# A minibinder against the sheet face of CyaY

A tryptophan sits on the β-sheet of CyaY, an iron-sulfur cluster assembly protein from Gammaproteobacteria, amid the surface that this 78-residue minibinder is designed to cover. All structures and binding changes described here come from a computational model that assesses predicted interfaces, and none is measured.

Target sequence: MEAQEFHAKADELFLAIEQWLETESDDIDFESQEGLLTIILPNTQRLIFSRQTSLGEIWLASPQGAYHFQYQNGAWRTRQDQLLLETLVAIVEAQANIRLDLTHFGK

Starting binder sequence: MKTKEELIKEIKELLKEIKKMLFEMGPENPERKAYLEFVEIVENNIENYSIEQIEDFYEGTKELKKEIKAEYEKYLSQ

In silico complex, binder last:
Amino acid sequence: MEAQEFHAKADELFLAIEQWLETESDDIDFESQEGLLTIILPNTQRLIFSRQTSLGEIWLASPQGAYHFQYQNGAWRTRQDQLLLETLVAIVEAQANIRLDLTHFGK
Amino acid sequence: MKTKEELIKEIKELLKEIKKMLFEMGPENPERKAYLEFVEIVENNIENYSIEQIEDFYEGTKELKKEIKAEYEKYLSQ
Repeated sequence: MEAQEFHAKADELFLAIEQWLETESDDIDFESQEGLLTIILPNTQRLIFSRQTSLGEIWLASPQGAYHFQYQNGAWRTRQDQLLLETLVAIVEAQANIRLDLTHFGK
Repeated sequence: MKTKEELIKEIKELLKEIKKMLFEMGPENPERKAYLEFVEIVENNIENYSIEQIEDFYEGTKELKKEIKAEYEKYLSQ
């Protein structure tokens, strides 16, 4: 994937995640900065999405794991075929007991 | 075969090397801030990650070091 296409896909993803989180819960905060999306949970734990442009990957760091996502077959996924959005849902549920409804994503 | 503890030690060394190169290339680079914040979360939690997550992170960090080192060598030659 060329760098311009990577950034366009990553921009689209980060914007959609931000909009989704705002509609799903009043208890989740986030900060957006160059190449970084930080999600702040009510217990002050943080999840960080980071763009790794030289690798064409989006990395996620969390209290329960770190993940490397590539855009493949229309979705961001790990080499183990874990979907980014499902991973985020699972982490937020486990860390903060907040349910995110994937059927609302991108709407 | 490397143990979980050996992998974590090697990962921490790689992260420190990458940090040093990023800092020498420029103090106001937004990639430095993003890198530092990402690494803080990983280092605070890596002992609780599964061996599979640690192995995957180790391989990814080696790839990142290669890319940053190439940029750093260009920086030094400029």

The binder's second and third helices lie across that tryptophan, target Trp59. Target Arg46 and Arg79 offer positive charge on either side, and a turn around target Pro63 offers backbone for hydrogen bonding. Each candidate carries two binder changes and is compared with the template, the best design up to that point.

## Ser30 and Val67

The first candidate has serine in place of Pro30, which rests against target Glu34, and valine in place of Glu67, which grazes target Ser54 and Leu55. The modelled interaction is essentially unchanged, and the template stays.

Ser30 hydrogen-bonds to the backbone of target Glu34, and Val67 settles against target Ser54 and Leu55. Binder Glu37 loses its salt bridge to target Arg46, so gains and losses may cancel.

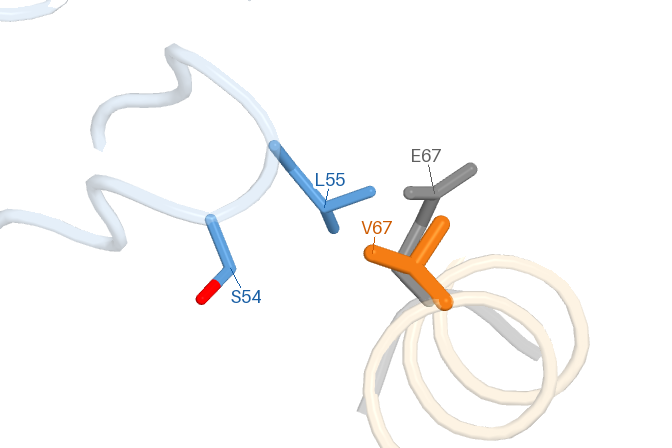
Valine (orange) in place of Glu67 (gray) beside target Ser54 and Leu55 (blue), with the old binder overlaid on the new pose. Dashes in these pictures mark polar contacts in a single prediction; the discussion ignores those that don't recur across predictions.

## Arg42 and Asp45

Arginine goes in place of Val42, which lightly touches target Ala61 and Ala66, and aspartate in place of Asn45, which lies against target Pro63. The modelled interaction gets much weaker.

No reliable pose emerges. Both changes bring charge to an uncharged patch, and arginine adds bulk, so either could be responsible.

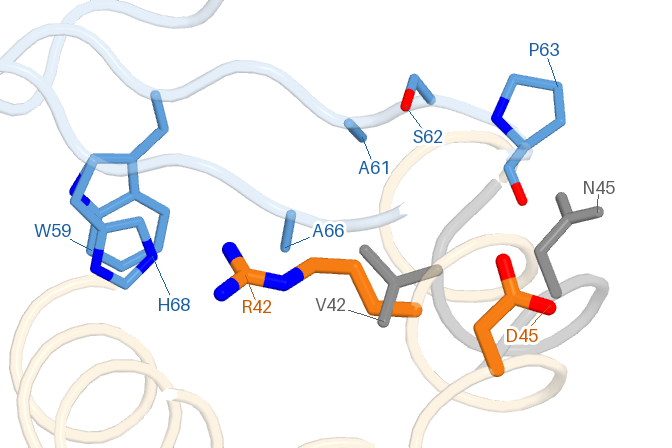
Arginine in place of Val42 and aspartate in place of Asn45, near target Ala61, Pro63 and Ala66.

## Ile49 and Phe60

Here isoleucine stands in place of Tyr49 and phenylalanine in place of Gly60. Tyr49 hydrogen-bonds to the backbone of target Ser62 and covers Pro63 to Gly65, while Gly60 skims target Trp59 and His68. The result is a far weaker modelled interaction.

The binder cannot be placed with confidence. Isoleucine cannot supply the tyrosine's hydrogen bond, and a ring at position 60 may not fit.

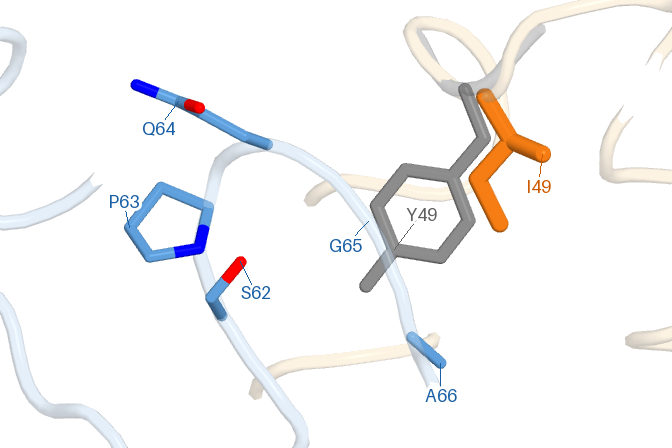
Isoleucine in place of Tyr49, beside target Ser62 to Ala66.

## Phe34 and Gln37

This candidate has phenylalanine in place of Ala34, a neighbour of target Leu36, and glutamine in place of Glu37, the salt-bridge partner of target Arg46. The modelled interaction gets weaker.

Phe34 reaches target Glu31, Gln33, Leu36 and Thr38, but the pose shifts and neutral Gln37 only brushes the arginine. The ring may displace the helix more than its added contact is worth.

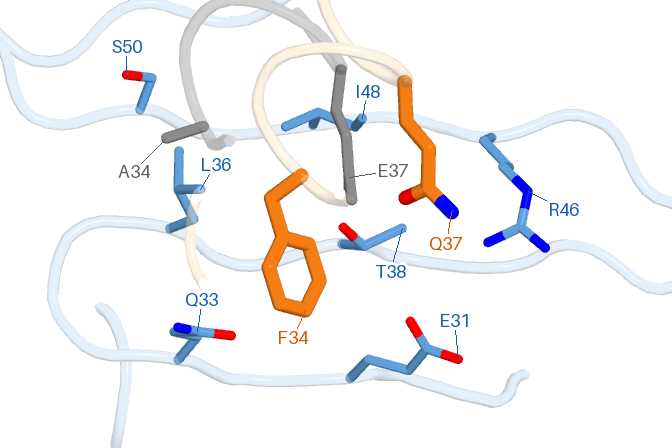
Phenylalanine in place of Ala34 and glutamine in place of Glu37, near target Leu36, Thr38 and Arg46.

## Asp37 and Ile38

Aspartate in place of Glu37 shortens the acid paired with target Arg46. Isoleucine in place of Phe38 removes a ring lying on target Trp59, Leu60 and Ala61. The modelled interaction weakens sharply.

In a shifted pose, Asp37 forms no salt bridge, and Ile38 meets target Ile48 and Ala61 but misses Trp59. Both side chains may be too short.

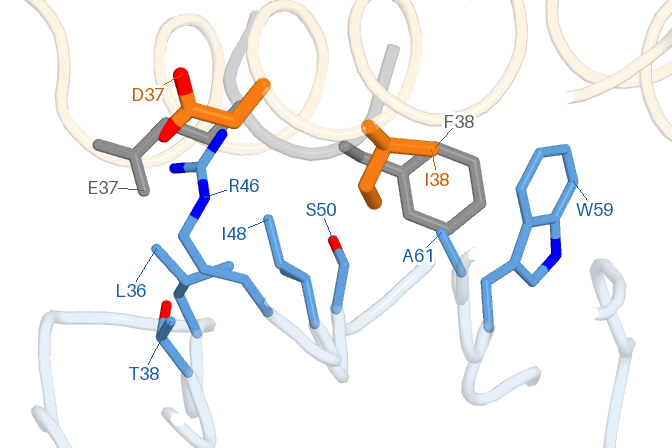
Isoleucine in place of Phe38 and aspartate in place of Glu37, near target Arg46, Ile48, Trp59 and Ala61.

## Asn40 and Ile57

The changes are asparagine in place of Glu40, which has no steady target contact, and isoleucine in place of Phe57, which sits against target Trp59, Ala66 and His68. A weaker modelled interaction follows.

Asn40 also finds no partner, and Ile57 keeps only target Ala66 as the pose moves. Lost packing between aromatic rings is the likelier cause.

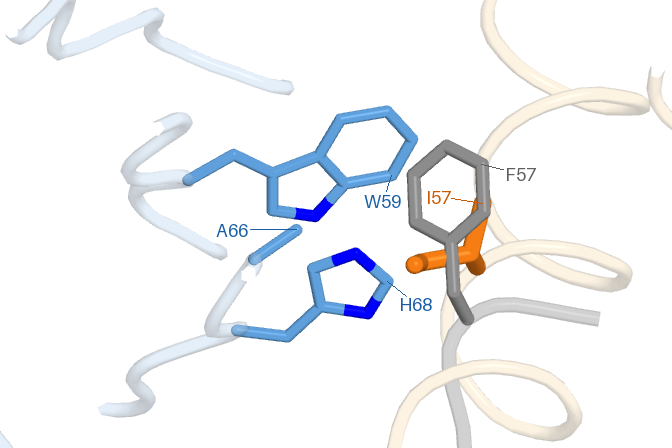
Isoleucine in place of Phe57, with target Trp59, Ala66 and His68.

## Val45 and Trp64

Valine goes in place of Asn45, next to target Pro63, and tryptophan in place of Leu64, which contacts target Leu55 and Trp59. The modelled interaction is much weaker.

Val45 leaves the proline and just reaches target Ser62. Trp64 keeps target Trp59 and exchanges Leu55 for Gln52, suggesting that the large ring fits differently from leucine.

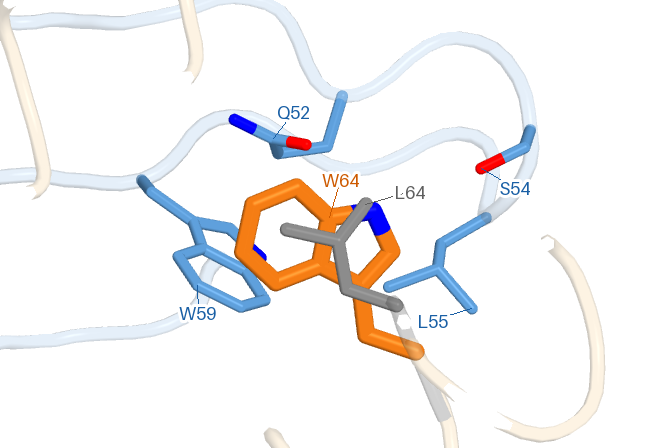
Tryptophan in place of Leu64, with target Gln52, Leu55 and Trp59.

## Trp38 and Leu57

Tryptophan in place of Phe38 and leucine in place of Phe57 alter both phenyl rings that touch target Trp59. The modelled interaction gets weaker.

Trp38 keeps target Trp59 and Ala61 and trades Leu60 for Ser50. Leu57 loses the target tryptophan and only grazes Ala66 and His68. As with isoleucine, an aliphatic side chain at 57 seems unable to cover the same surface.

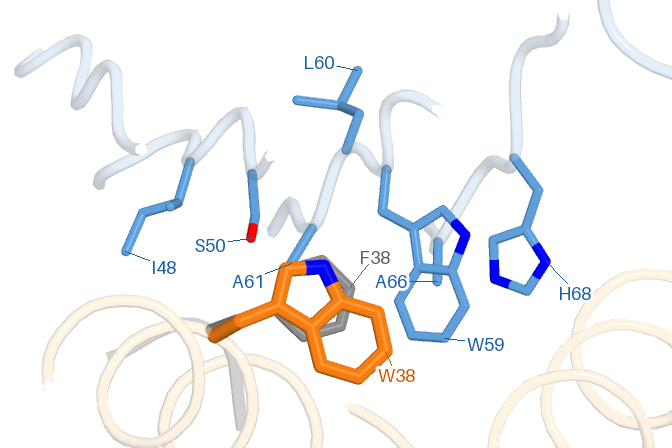
Tryptophan in place of Phe38, near target Ser50, Trp59 and Ala61.

## Asn30 and Trp64

This candidate has asparagine in place of Pro30, beside target Glu34, and tryptophan in place of Leu64, beside target Leu55 and Trp59. It weakens the modelled interaction.

Asn30 makes only slight contact with target Gln33, and Trp64 holds target Trp59 alone. Both Trp64 candidates lose target Leu55, which argues for leucine, although neither isolates the change.

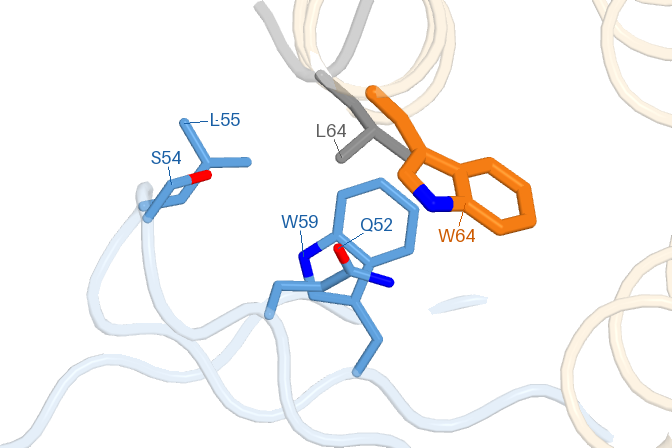
Tryptophan in place of Leu64, near target Ser54, Leu55 and Trp59.

## Val45 and Thr63

Valine in place of Asn45, at target Pro63, is paired with threonine in place of Glu63, which forms a salt bridge with target Arg79 but also lies near the like charge of target Glu57. The modelled interaction gets far weaker.

The pose shifts, with Val45 still on the proline and Thr63 against target Leu55. Relief from repulsion apparently does not make up for losing the salt bridge, the polar amide at 45, or both.

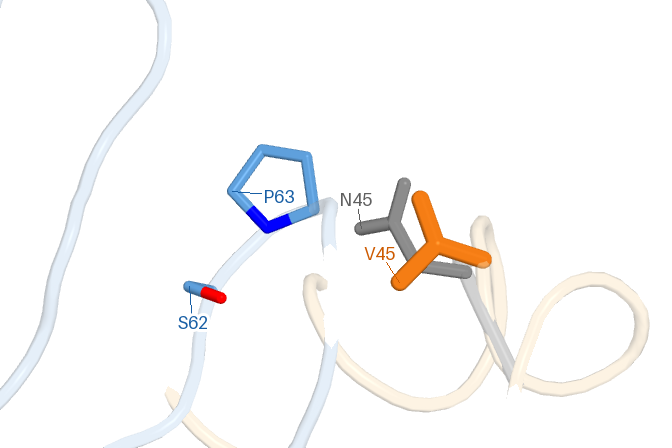
Valine in place of Asn45, beside target Ser62 and Pro63.

## Tyr38 and Ile61

Tyrosine goes in place of Phe38, over target Trp59 to Ala61, and isoleucine in place of Thr61, which skims target Trp59. The modelled interaction comes out weaker.

Tyr38 keeps target Trp59 and Ala61 but loses Leu60, and Ile61 has no steady partner. The added hydroxyl gains no hydrogen bond to the target and may be costly to bury.

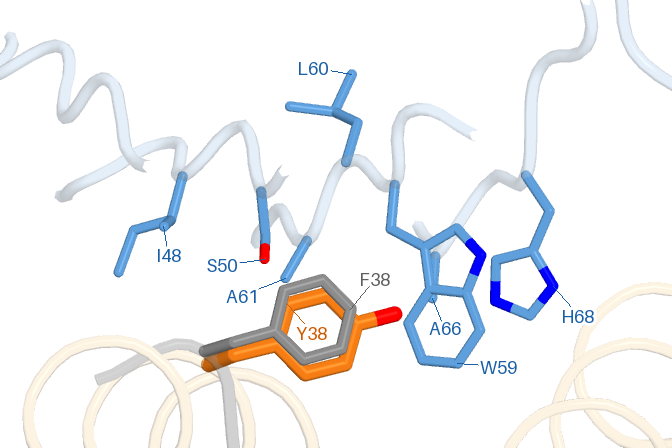
Tyrosine in place of Phe38, near target Trp59, Leu60 and Ala61.

## Met45 and Gln49

Methionine in place of Asn45 and glutamine in place of Tyr49 change both residues that touch target Pro63. The modelled interaction weakens greatly.

Met45 contacts target Pro63 and Gly65 in a shifted pose. Gln49 only brushes target Gly65 and Ala66, and the hydrogen bond to the Ser62 backbone disappears. Holding this turn probably takes the reach and flat face of tyrosine.

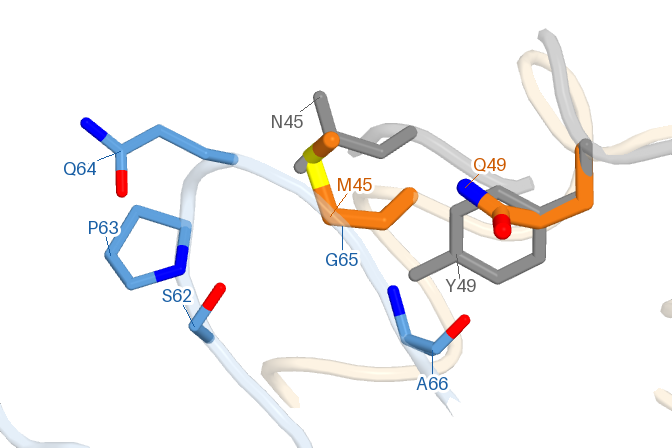
Glutamine in place of Tyr49 and methionine in place of Asn45 along target Ser62 to Ala66, with the old binder overlaid on the new pose.

## Met38 and Val41

Methionine goes in place of Phe38, over target Trp59 to Ala61, and valine in place of Ile41, which contacts target Arg46, Ile48, Ala61 and Ser62. The modelled interaction gets much stronger, and this candidate becomes the template.

Met38 retains only target Trp59, Val41 keeps its predecessor's partners except Arg46, and binder Glu37 gains target Ile48. The contacts alone do not explain the gain. Slimmer side chains may let the helix seat better, with methionine still reaching the tryptophan that Ile38 misses, but the credit cannot be divided.

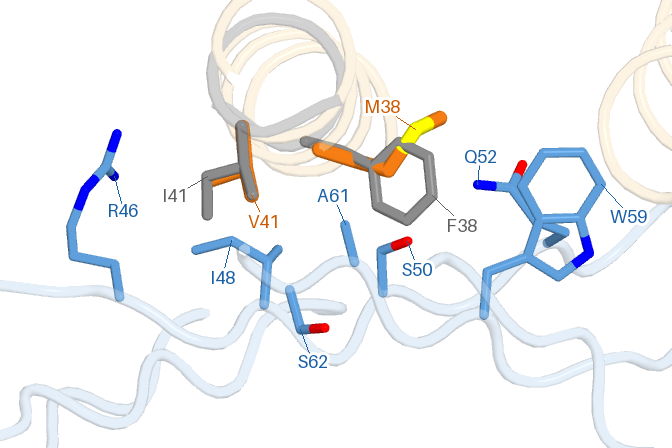
Valine in place of Ile41 and methionine in place of Phe38, near target Arg46, Ile48, Trp59 and Ala61.

## Phe40 and Asp45

In the new template, binder Glu40 forms a salt bridge with target Arg46. This candidate has phenylalanine in place of Glu40 and aspartate in place of Asn45, at target Pro63. The modelled interaction is far weaker.

Phe40 has no steady partner, binder Glu37 loses target Leu36 and Ile48, and Asp45 stays on the proline. Both Asp45 candidates fare poorly, so charge beside this turn may be unfavourable.

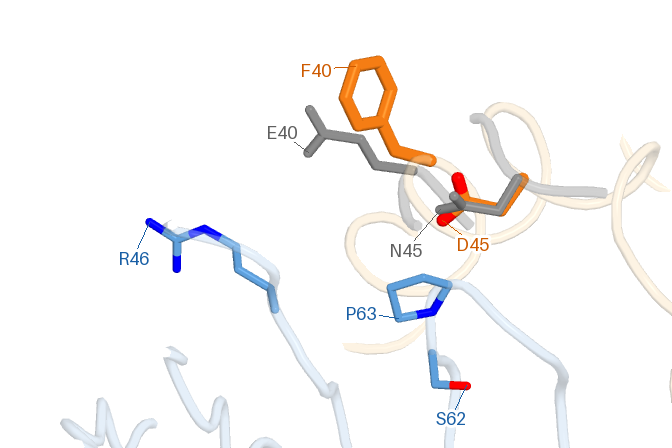
Aspartate in place of Asn45 and phenylalanine in place of Glu40, near target Arg46, Ser62 and Pro63.

## Tyr28 and Ala60

Tyrosine goes in place of Glu28, a loop residue without steady target contact, and alanine in place of Gly60, which grazes target Leu55, Trp59 and His68. The modelled interaction gets stronger, and both changes enter the template.

Tyr28 remains clear of the target, whereas Ala60 rests against target Trp59 and His68. The methyl group probably fills a small gap, and alanine also favours a helix more than glycine does. A contribution from Tyr28 cannot be excluded.

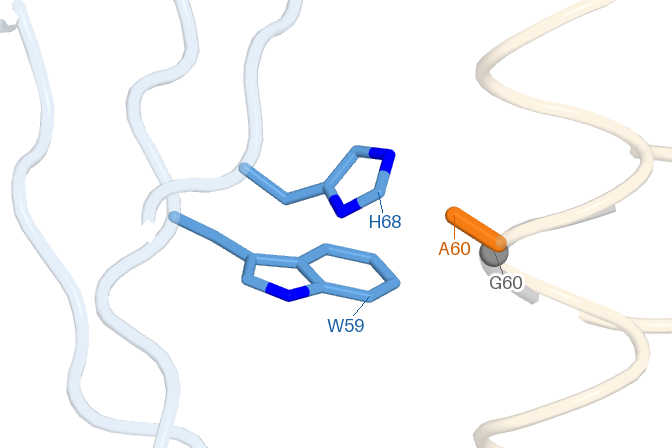
Alanine in place of Gly60, with target Trp59 and His68.

## Ala42 and Lys67

The changes are alanine in place of Val42, lightly touching target Ala61 and Ala66, and lysine in place of Glu67, now against target Leu55. A much weaker modelled interaction results.

Lys67 keeps the leucine and Ala42 grazes only target Ala61. Elsewhere, binder Asp56 loses its hydrogen bond to target His68, and binder Glu37 and Leu64 lose some packing. These scattered losses suggest that Val42 may help position the helices.

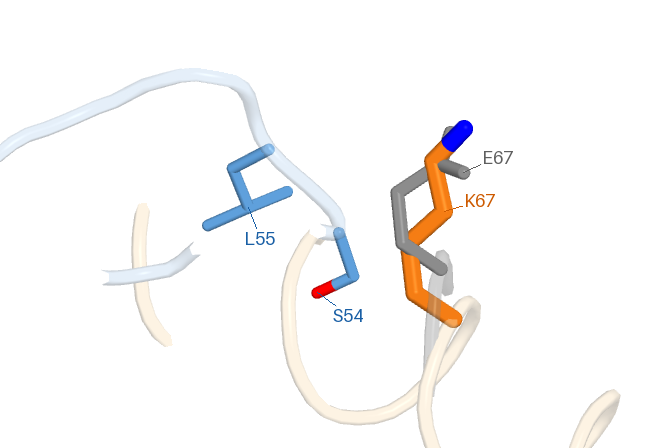
Lysine in place of Glu67, beside target Ser54 and Leu55.

## Asp40 and Lys67

Aspartate in place of Glu40, the partner of target Arg46, accompanies lysine in place of Glu67, at target Leu55. The modelled interaction stays about the same, and the template is kept.

Asp40 loses the salt bridge, which thus seems dispensable, while Lys67 contacts target Ser54 and Leu55. Since lysine is tolerated here, Ala42 is the likelier cause of the preceding loss.

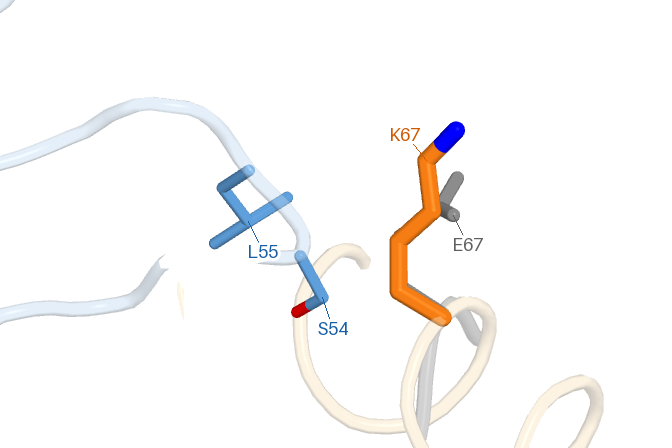
Lysine in place of Glu67, with target Ser54 and Leu55.

## Phe35 and Asn53

Phenylalanine goes in place of Tyr35, which brushes target Gln52, and asparagine in place of Gln53, which hydrogen-bonds to target Tyr67 and the Gln64 backbone. The modelled interaction shows no clear change, so the template stands.

Phe35 keeps the same slight contact, and Asn53 bonds to the backbone of target Ala66 instead. One amide hydrogen bond can apparently stand in for others here.

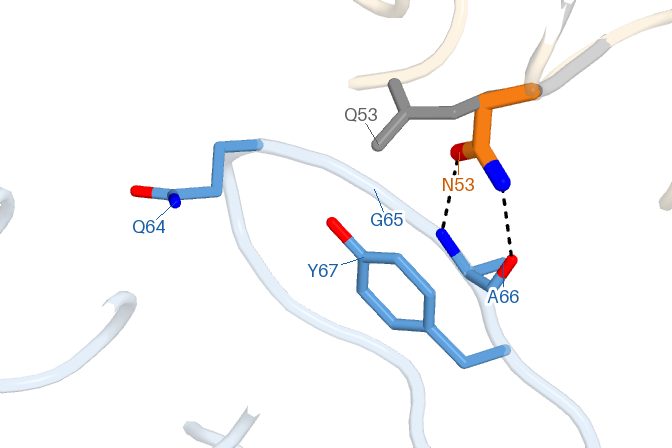
Asparagine in place of Gln53, beside target Gln64 to Tyr67.

## His45 and Glu60

This candidate has histidine in place of Asn45, at target Pro63, and glutamate in place of Ala60, against target Trp59 and His68. The modelled interaction gets weaker.

Both keep those contacts. His45 adds a hydrogen bond to target Gln45, and Glu60 adds a salt bridge to target Arg79 but approaches the negative charge of target Glu57. That repulsion, or the added bulk at either position, may outweigh the new bonds.

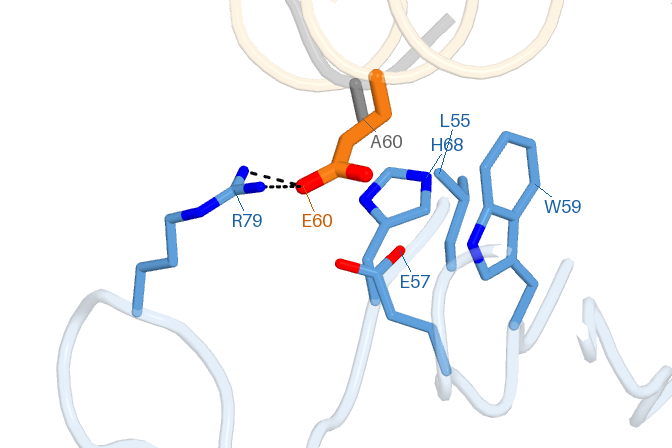
Glutamate in place of Ala60, near target Glu57, Trp59, His68 and Arg79.

## The resulting design

The best design carries tyrosine in place of Glu28, methionine in place of Phe38, valine in place of Ile41 and alanine in place of Gly60. Its modelled interaction is much stronger than that of the starting binder, and its interface is predicted with confidence.

Final binder sequence: MKTKEELIKEIKELLKEIKKMLFEMGPYNPERKAYLEMVEVVENNIENYSIEQIEDFYEATKELKKEIKAEYEKYLSQ

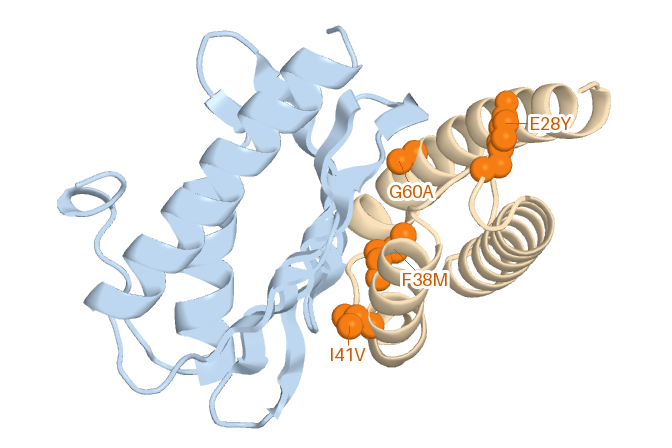
The final complex, with the target in pale blue, the binder in pale orange and the side chains that differ from the start as orange spheres.

## What the predictions favour

Because the changes come in pairs, preferences at single positions are inferences. The predictions favour a close nonpolar fit around target Trp59, made by flexible methionine at binder position 38, an aromatic ring at 57, a small alanine at 60 and leucine at 64. Binder Val41 suits the adjacent target Ile48 and Ala61, and Val42 appears worth keeping despite its slight contact.

At the target turn from Ser62 to Ala66, they favour binder Tyr49, an amide at 53 and Asn45, every replacement of which comes with a weaker modelled interaction. Binder Glu37 and Glu63 supply acids for target Arg46 and Arg79, although the Glu37 salt bridge can be lost without a net penalty. Binder positions 35 and 67 tolerate the alternatives tried, and position 40 accepts aspartate.

The predictions disfavour large rings at binder positions 34, 60 and 64, tyrosine or tryptophan at 38, aliphatic side chains at 57, and charge at 42, 45 or 60. On this face of CyaY, side chains sized to the surface appear to matter more than additional contacts.